Interviewer: The target is a YueH-like family protein from Staphylococcus. Its site is a mostly helical surface mixing glutamates with hydrophobic residues, and the binder is an antibody Fv.

Target sequence: MIIKQLSEQNEIINVYLYEHVHHSYYMIAIPDMFWSVELNAQLNEQEINEELIMQLFTFKEESEALRIASQLSKWIIKDLKENNE

Starting binder: VH: EVQLLESGGGLVQPGGSLRLSCAASGFTSNINLSSWVRQAPGKGLEWVSSITSISGTTYYADSVKGRFTISRDNSKNTLYLQMNSLRAEDTAVYYCARYTFTSDPDDKNPDVWGQGTTVTVSS VL: QAVLTQPASLSASPGASASLTCTLRSGINVGGYPIYWYQQKPGSPPQYLLRYFSDSSKQQGSGVPSRFSGSKDASANAGILLISGLQSEDEADYYCMIFLDLAWVFGGGTKLTVL

Backbone model:
């Protein structure tokens, strides 16, 4: 499990990320947003980014959803690559 | 710049089928939501269906579920709507619309609409 | 119960202001949704005007005059389109819209007449 920090509305919030046992799922939790999601660990970066945009879009303004989804996608892909090396 | 052009409308009997097409000119690498929105004569706008640009996840209004199928062909930059089991209440102008997700601050209009194609379902 | 409710018609004089309301169904809080506004003239597709989430999160469409503005009335659970300095070309149908689970949910539309 890794912890990253995200800037939101002049605050720093924690993002919790980990790949589930047997590489089936990837977990994201952002407690300050009351939000978590499971992603298929086999998704590519573009699919992850689209899924995250579509979920964040439901409770965030569009520019924020785009910014947060992009950052999360990069962190997830980097972690997935490092776990498989 | 993206422009959208619908085709495939016409007159059809109840229970019949039509396939609408929406050809896009111009290209974007941005994530987008491609949609069909219809307007019955003298009535308001009604969303019909959408498809996402990367995963191809589809969404349908309850009024068309099981009868209509949205699809796309990325090699032709074309959106489709297969309409089966048509009913009189499906009579409308059908617009295609593309909503593009972009962080470019110069991009003030998130959506592009075609001019529409008319579907008439009548005996 | 309709998700978005708009009055069917509204009339106002040239130079005056028109306040167009878009009321969300009970159980859907206006504060949680960007409100999109569209103008449609006869024989044409809808044209995007603006979206409003909050004073710090809003967008005016390209070429849309600043006399068009969005706001919210939380006590009425409504989005509002304000058109000030009304001109004859503002006579049109106006739709509000929100995304619910990527569905485009439109109001019934308001016909604005400028007399």

How should I read the comparisons?

Designer: Every structure and every effect on binding here comes from computational prediction, not measurement. H: and L: mark heavy and light chain residues, numbered sequentially along each chain, and target residues have no prefix. Each variant is compared with the parent sequence, the best design so far.

Interviewer: What does H:Pro110→Phe do? This CDR-H3 proline has no stable target contact.

Designer: It is expected to enhance affinity and is kept. The phenylalanine makes no lasting contact either, though L:Phe99 now meets Thr58. Any benefit is probably indirect, perhaps through loop shape.

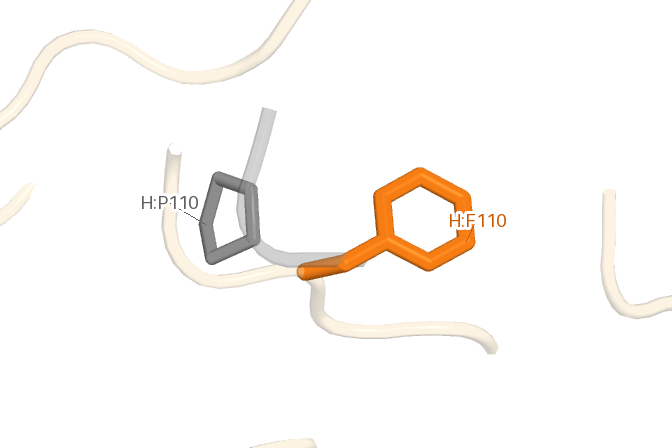
H:Pro110→Phe, old side chain gray and new orange; target residues, blue in close-ups, are too distant to appear. Only one of the repeated predictions is pictured each time, with dashes for its possible hydrogen bonds; the discussion ignores those that don't recur across predictions.

Interviewer: And L:Pro34→Ala, in CDR-L1, where the proline grazes Phe57, Thr58 and Lys60?

Designer: Predicted binding is improved, so it joins the parent sequence. Alanine stays clear of the target, while L:Ser57 gains a hydrogen bond to Glu61, H:Ile31 meets Asn49 and L:Phe99 leaves Thr58. Removing the rigid ring may let neighboring loops settle better.

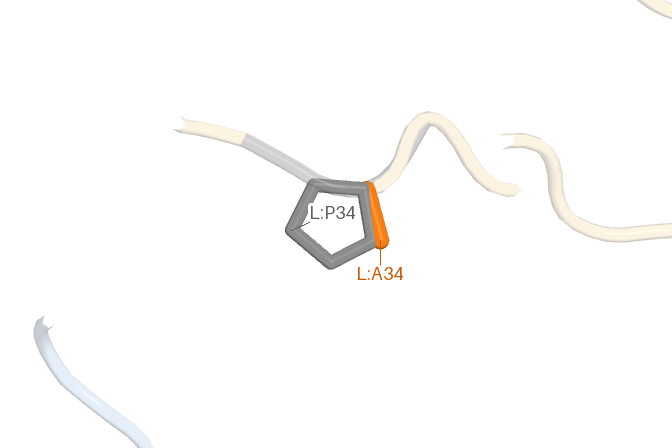
L:Pro34→Ala, with the old binder overlaid on the new pose and no target residue near enough to draw.

Interviewer: Take H:Ser53→Gly/H:Tyr99→Asp/L:Phe53→Arg. The serine hydrogen-bonds to Glu50, the tyrosine to Glu62, and the phenylalanine rests against Glu61.

Designer: This ranks far worse and is dropped. No reliable binding arrangement emerges. Aspartate near Glu62 could be repelled, and glycine lacks serine's hydroxyl, but the effects cannot be separated.

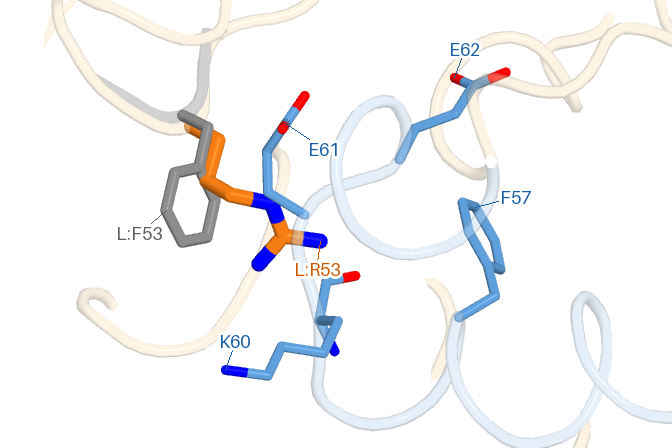
L:Phe53→Arg overlaid on the earlier pose, with Phe57, Lys60, Glu61 and Glu62.

Interviewer: What about H:Ser55→Ala/L:Phe53→Tyr? This CDR-H2 serine bonds to Glu50 through backbone and side chain, and the CDR-L2 ring lies against Glu61.

Designer: The pair is computed to be favorable, and both carry forward. Alanine keeps the backbone bond and touches Glu47, while tyrosine stays on Glu61. H:Leu33, H:Tyr59 and L:Phe99 gather around Met54, although H:Ile31 loses contacts and the salt bridge from L:Arg51 to Glu62 breaks. The serine hydroxyl seems dispensable, but neither change can claim the gain alone.

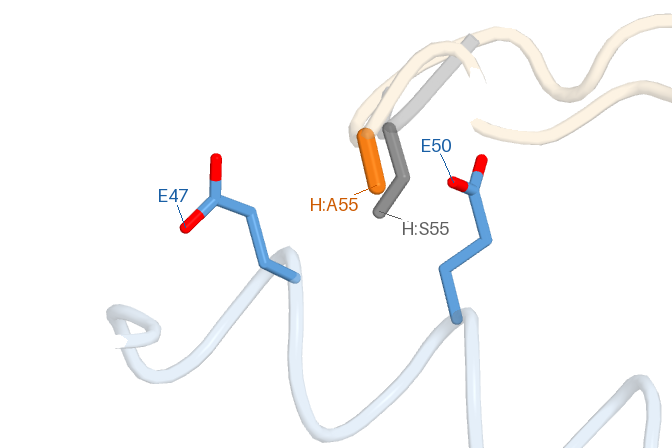
H:Ser55→Ala beside Glu47 and Glu50.

Interviewer: How does H:Thr52→His/H:Phe101→Leu/H:Thr102→Tyr fare? H:Thr52 hydrogen-bonds to Glu50 and touches Met54. H:Phe101 sits against Ile53, Met54, Phe57 and Glu62, and the H:Thr102 backbone bonds to Glu62.

Designer: The predicted effect is strongly negative, and the binder cannot be placed with confidence. Disturbing CDR-H2 and CDR-H3 together may undermine both polar and hydrophobic anchoring.

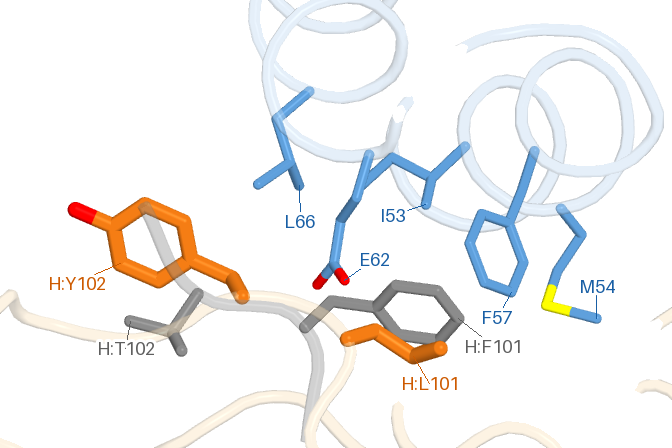
H:Phe101→Leu/H:Thr102→Tyr overlaid on the earlier pose, with Ile53, Met54, Phe57, Glu62 and Leu66.

Interviewer: And H:Phe101→Gln alone, replacing that ring against Ile53, Met54 and Phe57?

Designer: It is expected to reduce affinity greatly, and the modelled complex becomes unreliable. A flexible, polar amide probably cannot replace a flat ring on this hydrophobic patch.

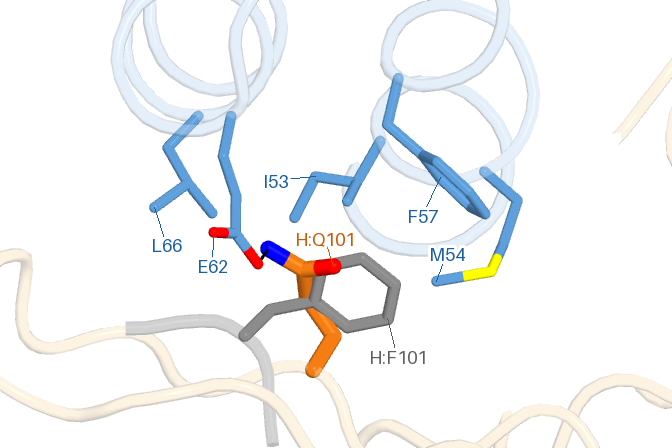
H:Phe101→Gln with Ile53, Met54, Phe57, Glu62 and Leu66.

Interviewer: What happens with H:Thr52→Lys, at the threonine touching Glu50 and Met54?

Designer: Predicted binding is sharply reduced, with no trustworthy placement. A positive charge might seem suited to nearby glutamates, but lysine is probably too long for the space where threonine offers its hydroxyl.

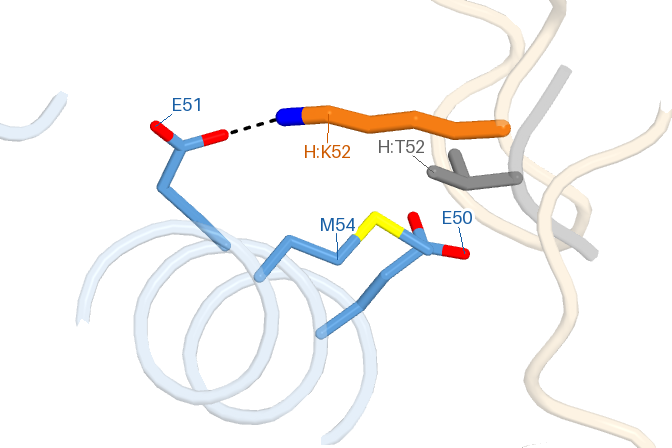
H:Thr52→Lys with Glu50, Glu51 and Met54.

Interviewer: And H:Asp106→Asn, at a CDR-H3 position without a persistent target contact?

Designer: It ranks worse, so the parent sequence stands. Asparagine also stays off the target. H:Tyr59 and L:Phe99 leave Met54, while the L:Arg51 salt bridge returns. These mixed shifts do not clearly explain the result.

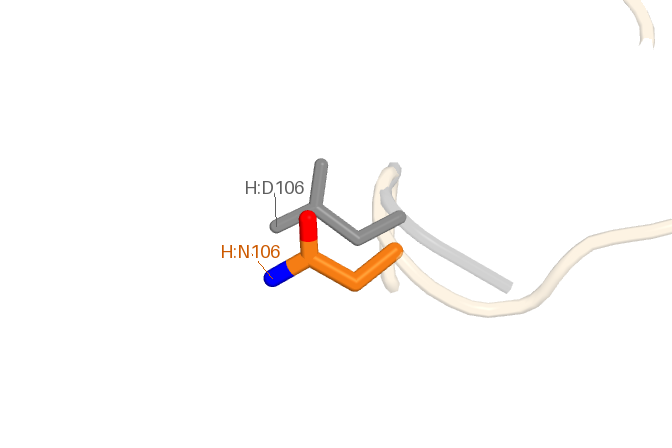
H:Asp106→Asn, with no target residue close enough to show.

Interviewer: Consider H:Thr52→Arg/H:Phe110→Ile. The threonine contacts Glu50 and Met54, and the phenylalanine only brushes Glu62.

Designer: That is computed to be highly unfavorable, leaving no dependable pose. Arginine may crowd the site as lysine seems to, although the isoleucine could contribute.

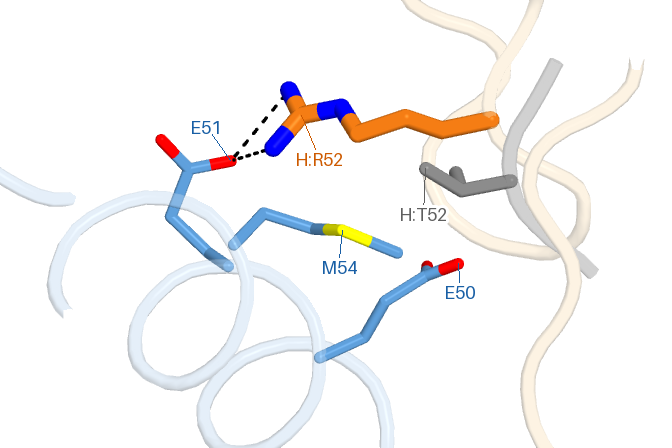
H:Thr52→Arg with Glu50, Glu51 and Met54.

Interviewer: What of H:Ser29→Phe/H:Asp106→Asn/L:Trp104→Arg? Of the old residues, only the CDR-L3 tryptophan consistently touches the target, at Phe57.

Designer: The predicted effect is positive, and all three enter the parent sequence. The new CDR-H1 phenylalanine reaches Gln46. Arginine makes no stable contact, but L:Leu102 now covers Phe57 and the L:Arg51 salt bridge returns, while H:Leu33 and H:Tyr59 leave Met54. Since the asparagine alone ranks worse, the gain presumably comes from its companions or the combination.

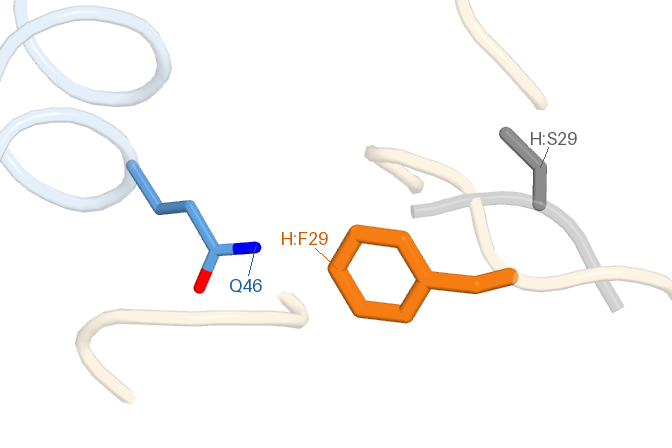
H:Ser29→Phe beside Gln46, with the old binder overlaid on the new pose.

Interviewer: How about H:Phe29→Gly/L:Tyr53→Ile, replacing the rings on Gln46 and Glu61?

Designer: Predicted binding is reduced, and neither is kept. Glycine loses Gln46, isoleucine shifts to Lys60, and L:Ser57 loses its hydrogen bond to Glu61. A new backbone bond between L:Ala34 and Thr58 apparently cannot compensate. Either ring, or both, may matter.

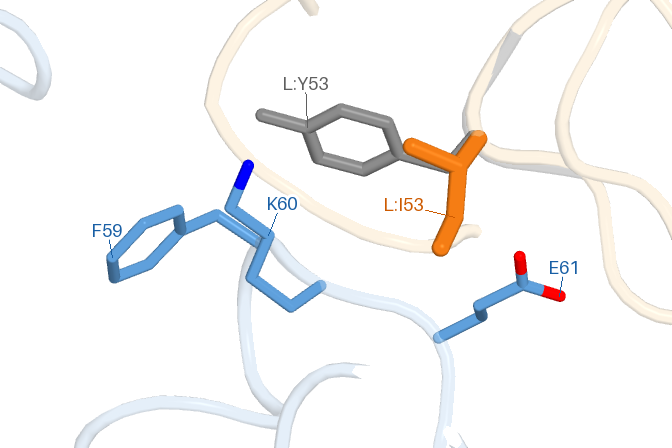
L:Tyr53→Ile with Phe59, Lys60 and Glu61, the old binder overlaid on the new pose.

Interviewer: And H:Phe29→Pro/H:Phe101→Gly, at the rings contacting Gln46 and the hydrophobic patch?

Designer: This variant ranks far worse. Neither new residue holds a contact, and the binder shifts, with H:Thr52 trading Glu50 for Glu51. Given the glutamine result, losing H:Phe101 is the likelier cause.

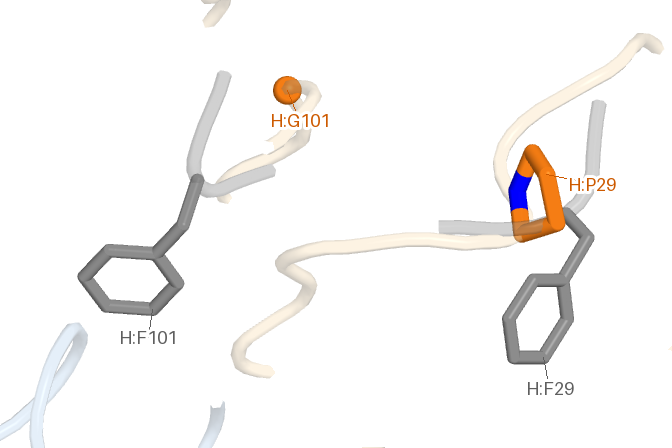
H:Phe29→Pro/H:Phe101→Gly, with the old binder overlaid on the new pose and no target residue within drawing range.

Interviewer: What does H:Asn106→Asp/H:Phe110→Pro/L:Ala34→Pro do? It restores starting residues at positions now lacking stable target contacts.

Designer: It is expected to reduce affinity substantially and is discarded. L:Pro34 again skims Phe57, Thr58 and Lys60, while the other two stay off the target. H:Phe29 loses Gln46, H:Ile31 loses Ile53 and L:Leu102 loses Thr58. The result fits the earlier gains from removing each proline, suggesting that loop shape matters.

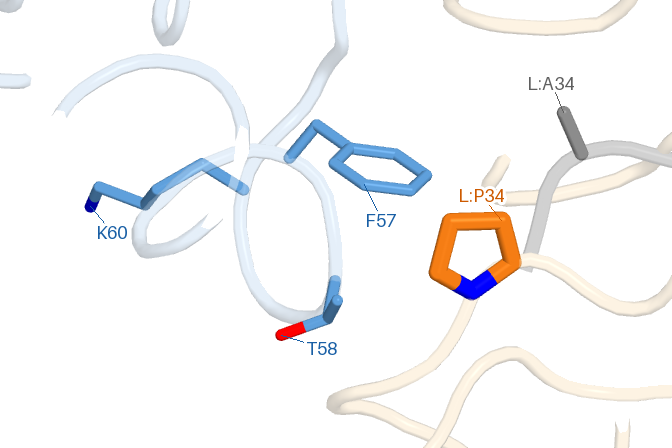
L:Ala34→Pro with Phe57, Thr58 and Lys60.

Interviewer: And L:Leu102→Gln? This CDR-L3 leucine lies across Met54, Phe57 and Thr58.

Designer: The change is computed to be unfavorable, so leucine stays. Glutamine touches Met54 and hydrogen-bonds to its backbone, but gives up Phe57 and Thr58. Broad nonpolar coverage seems worth more here than that bond.

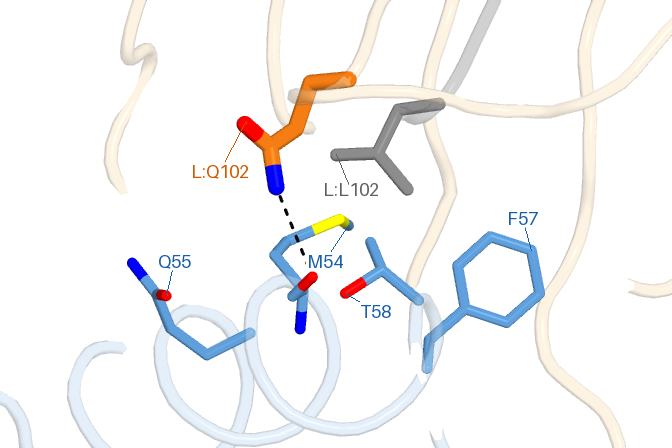
L:Leu102→Gln with Met54, Gln55, Phe57 and Thr58.

Interviewer: What about H:Phe101→Tyr, adding a hydroxyl to the ring against Ile53, Met54, Phe57 and Glu62?

Designer: The predicted effect is strongly negative. Tyrosine keeps the hydrophobic partners but loses Glu62, and H:Phe29, H:Ile31 and L:Leu102 each lose some packing. The hydroxyl may be too bulky or too costly to bury there, nudging other loops away.

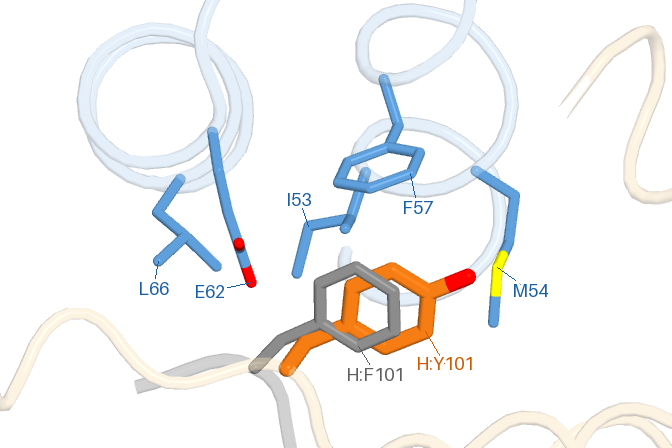
H:Phe101→Tyr with Ile53, Met54, Phe57, Glu62 and Leu66.

Interviewer: Which design ranks best overall?

Designer: The one carrying H:Ser29→Phe/H:Ser55→Ala/H:Asp106→Asn/H:Pro110→Phe/L:Pro34→Ala/L:Phe53→Tyr/L:Trp104→Arg. It ranks far better than the start, and its interface is predicted with confidence.

Final binder: VH: EVQLLESGGGLVQPGGSLRLSCAASGFTFNINLSSWVRQAPGKGLEWVSSITSIAGTTYYADSVKGRFTISRDNSKNTLYLQMNSLRAEDTAVYYCARYTFTSDPNDKNFDVWGQGTTVTVSS VL: QAVLTQPASLSASPGASASLTCTLRSGINVGGYAIYWYQQKPGSPPQYLLRYYSDSSKQQGSGVPSRFSGSKDASANAGILLISGLQSEDEADYYCMIFLDLARVFGGGTKLTVL

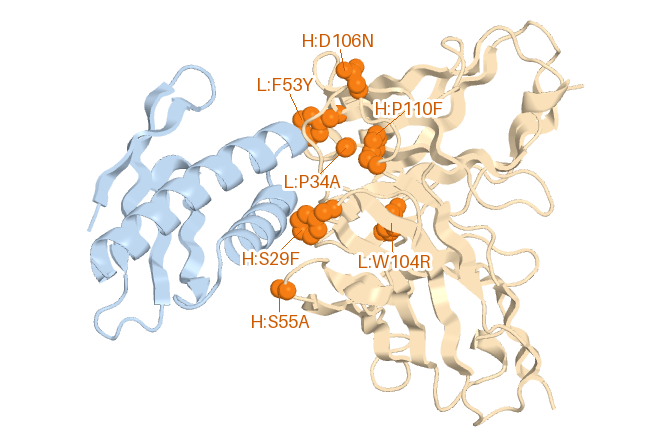
The final complex, target pale blue and binder pale orange, with side chains that differ from the start as orange spheres.

Interviewer: So what does this target want from a binder?

Designer: The predictions favor a nonpolar center, with phenylalanine at H:101 against Ile53, Met54 and Phe57, and leucine at L:102 beside it. Polar contacts flank that center: the small hydroxyl residues H:Thr52 and H:Ser53 join the CDR-H2 backbone in holding Glu50, H:Tyr99 and L:Arg51 engage Glu62, and L:Ser57 bonds to Glu61. Aromatic rings at H:29 and L:53 appear useful at the edges, though that evidence comes only from combined changes. The predictions disfavor polar groups at H:101 or L:102, long basic side chains at H:52 despite the acidic surface, and proline at H:110 or L:34.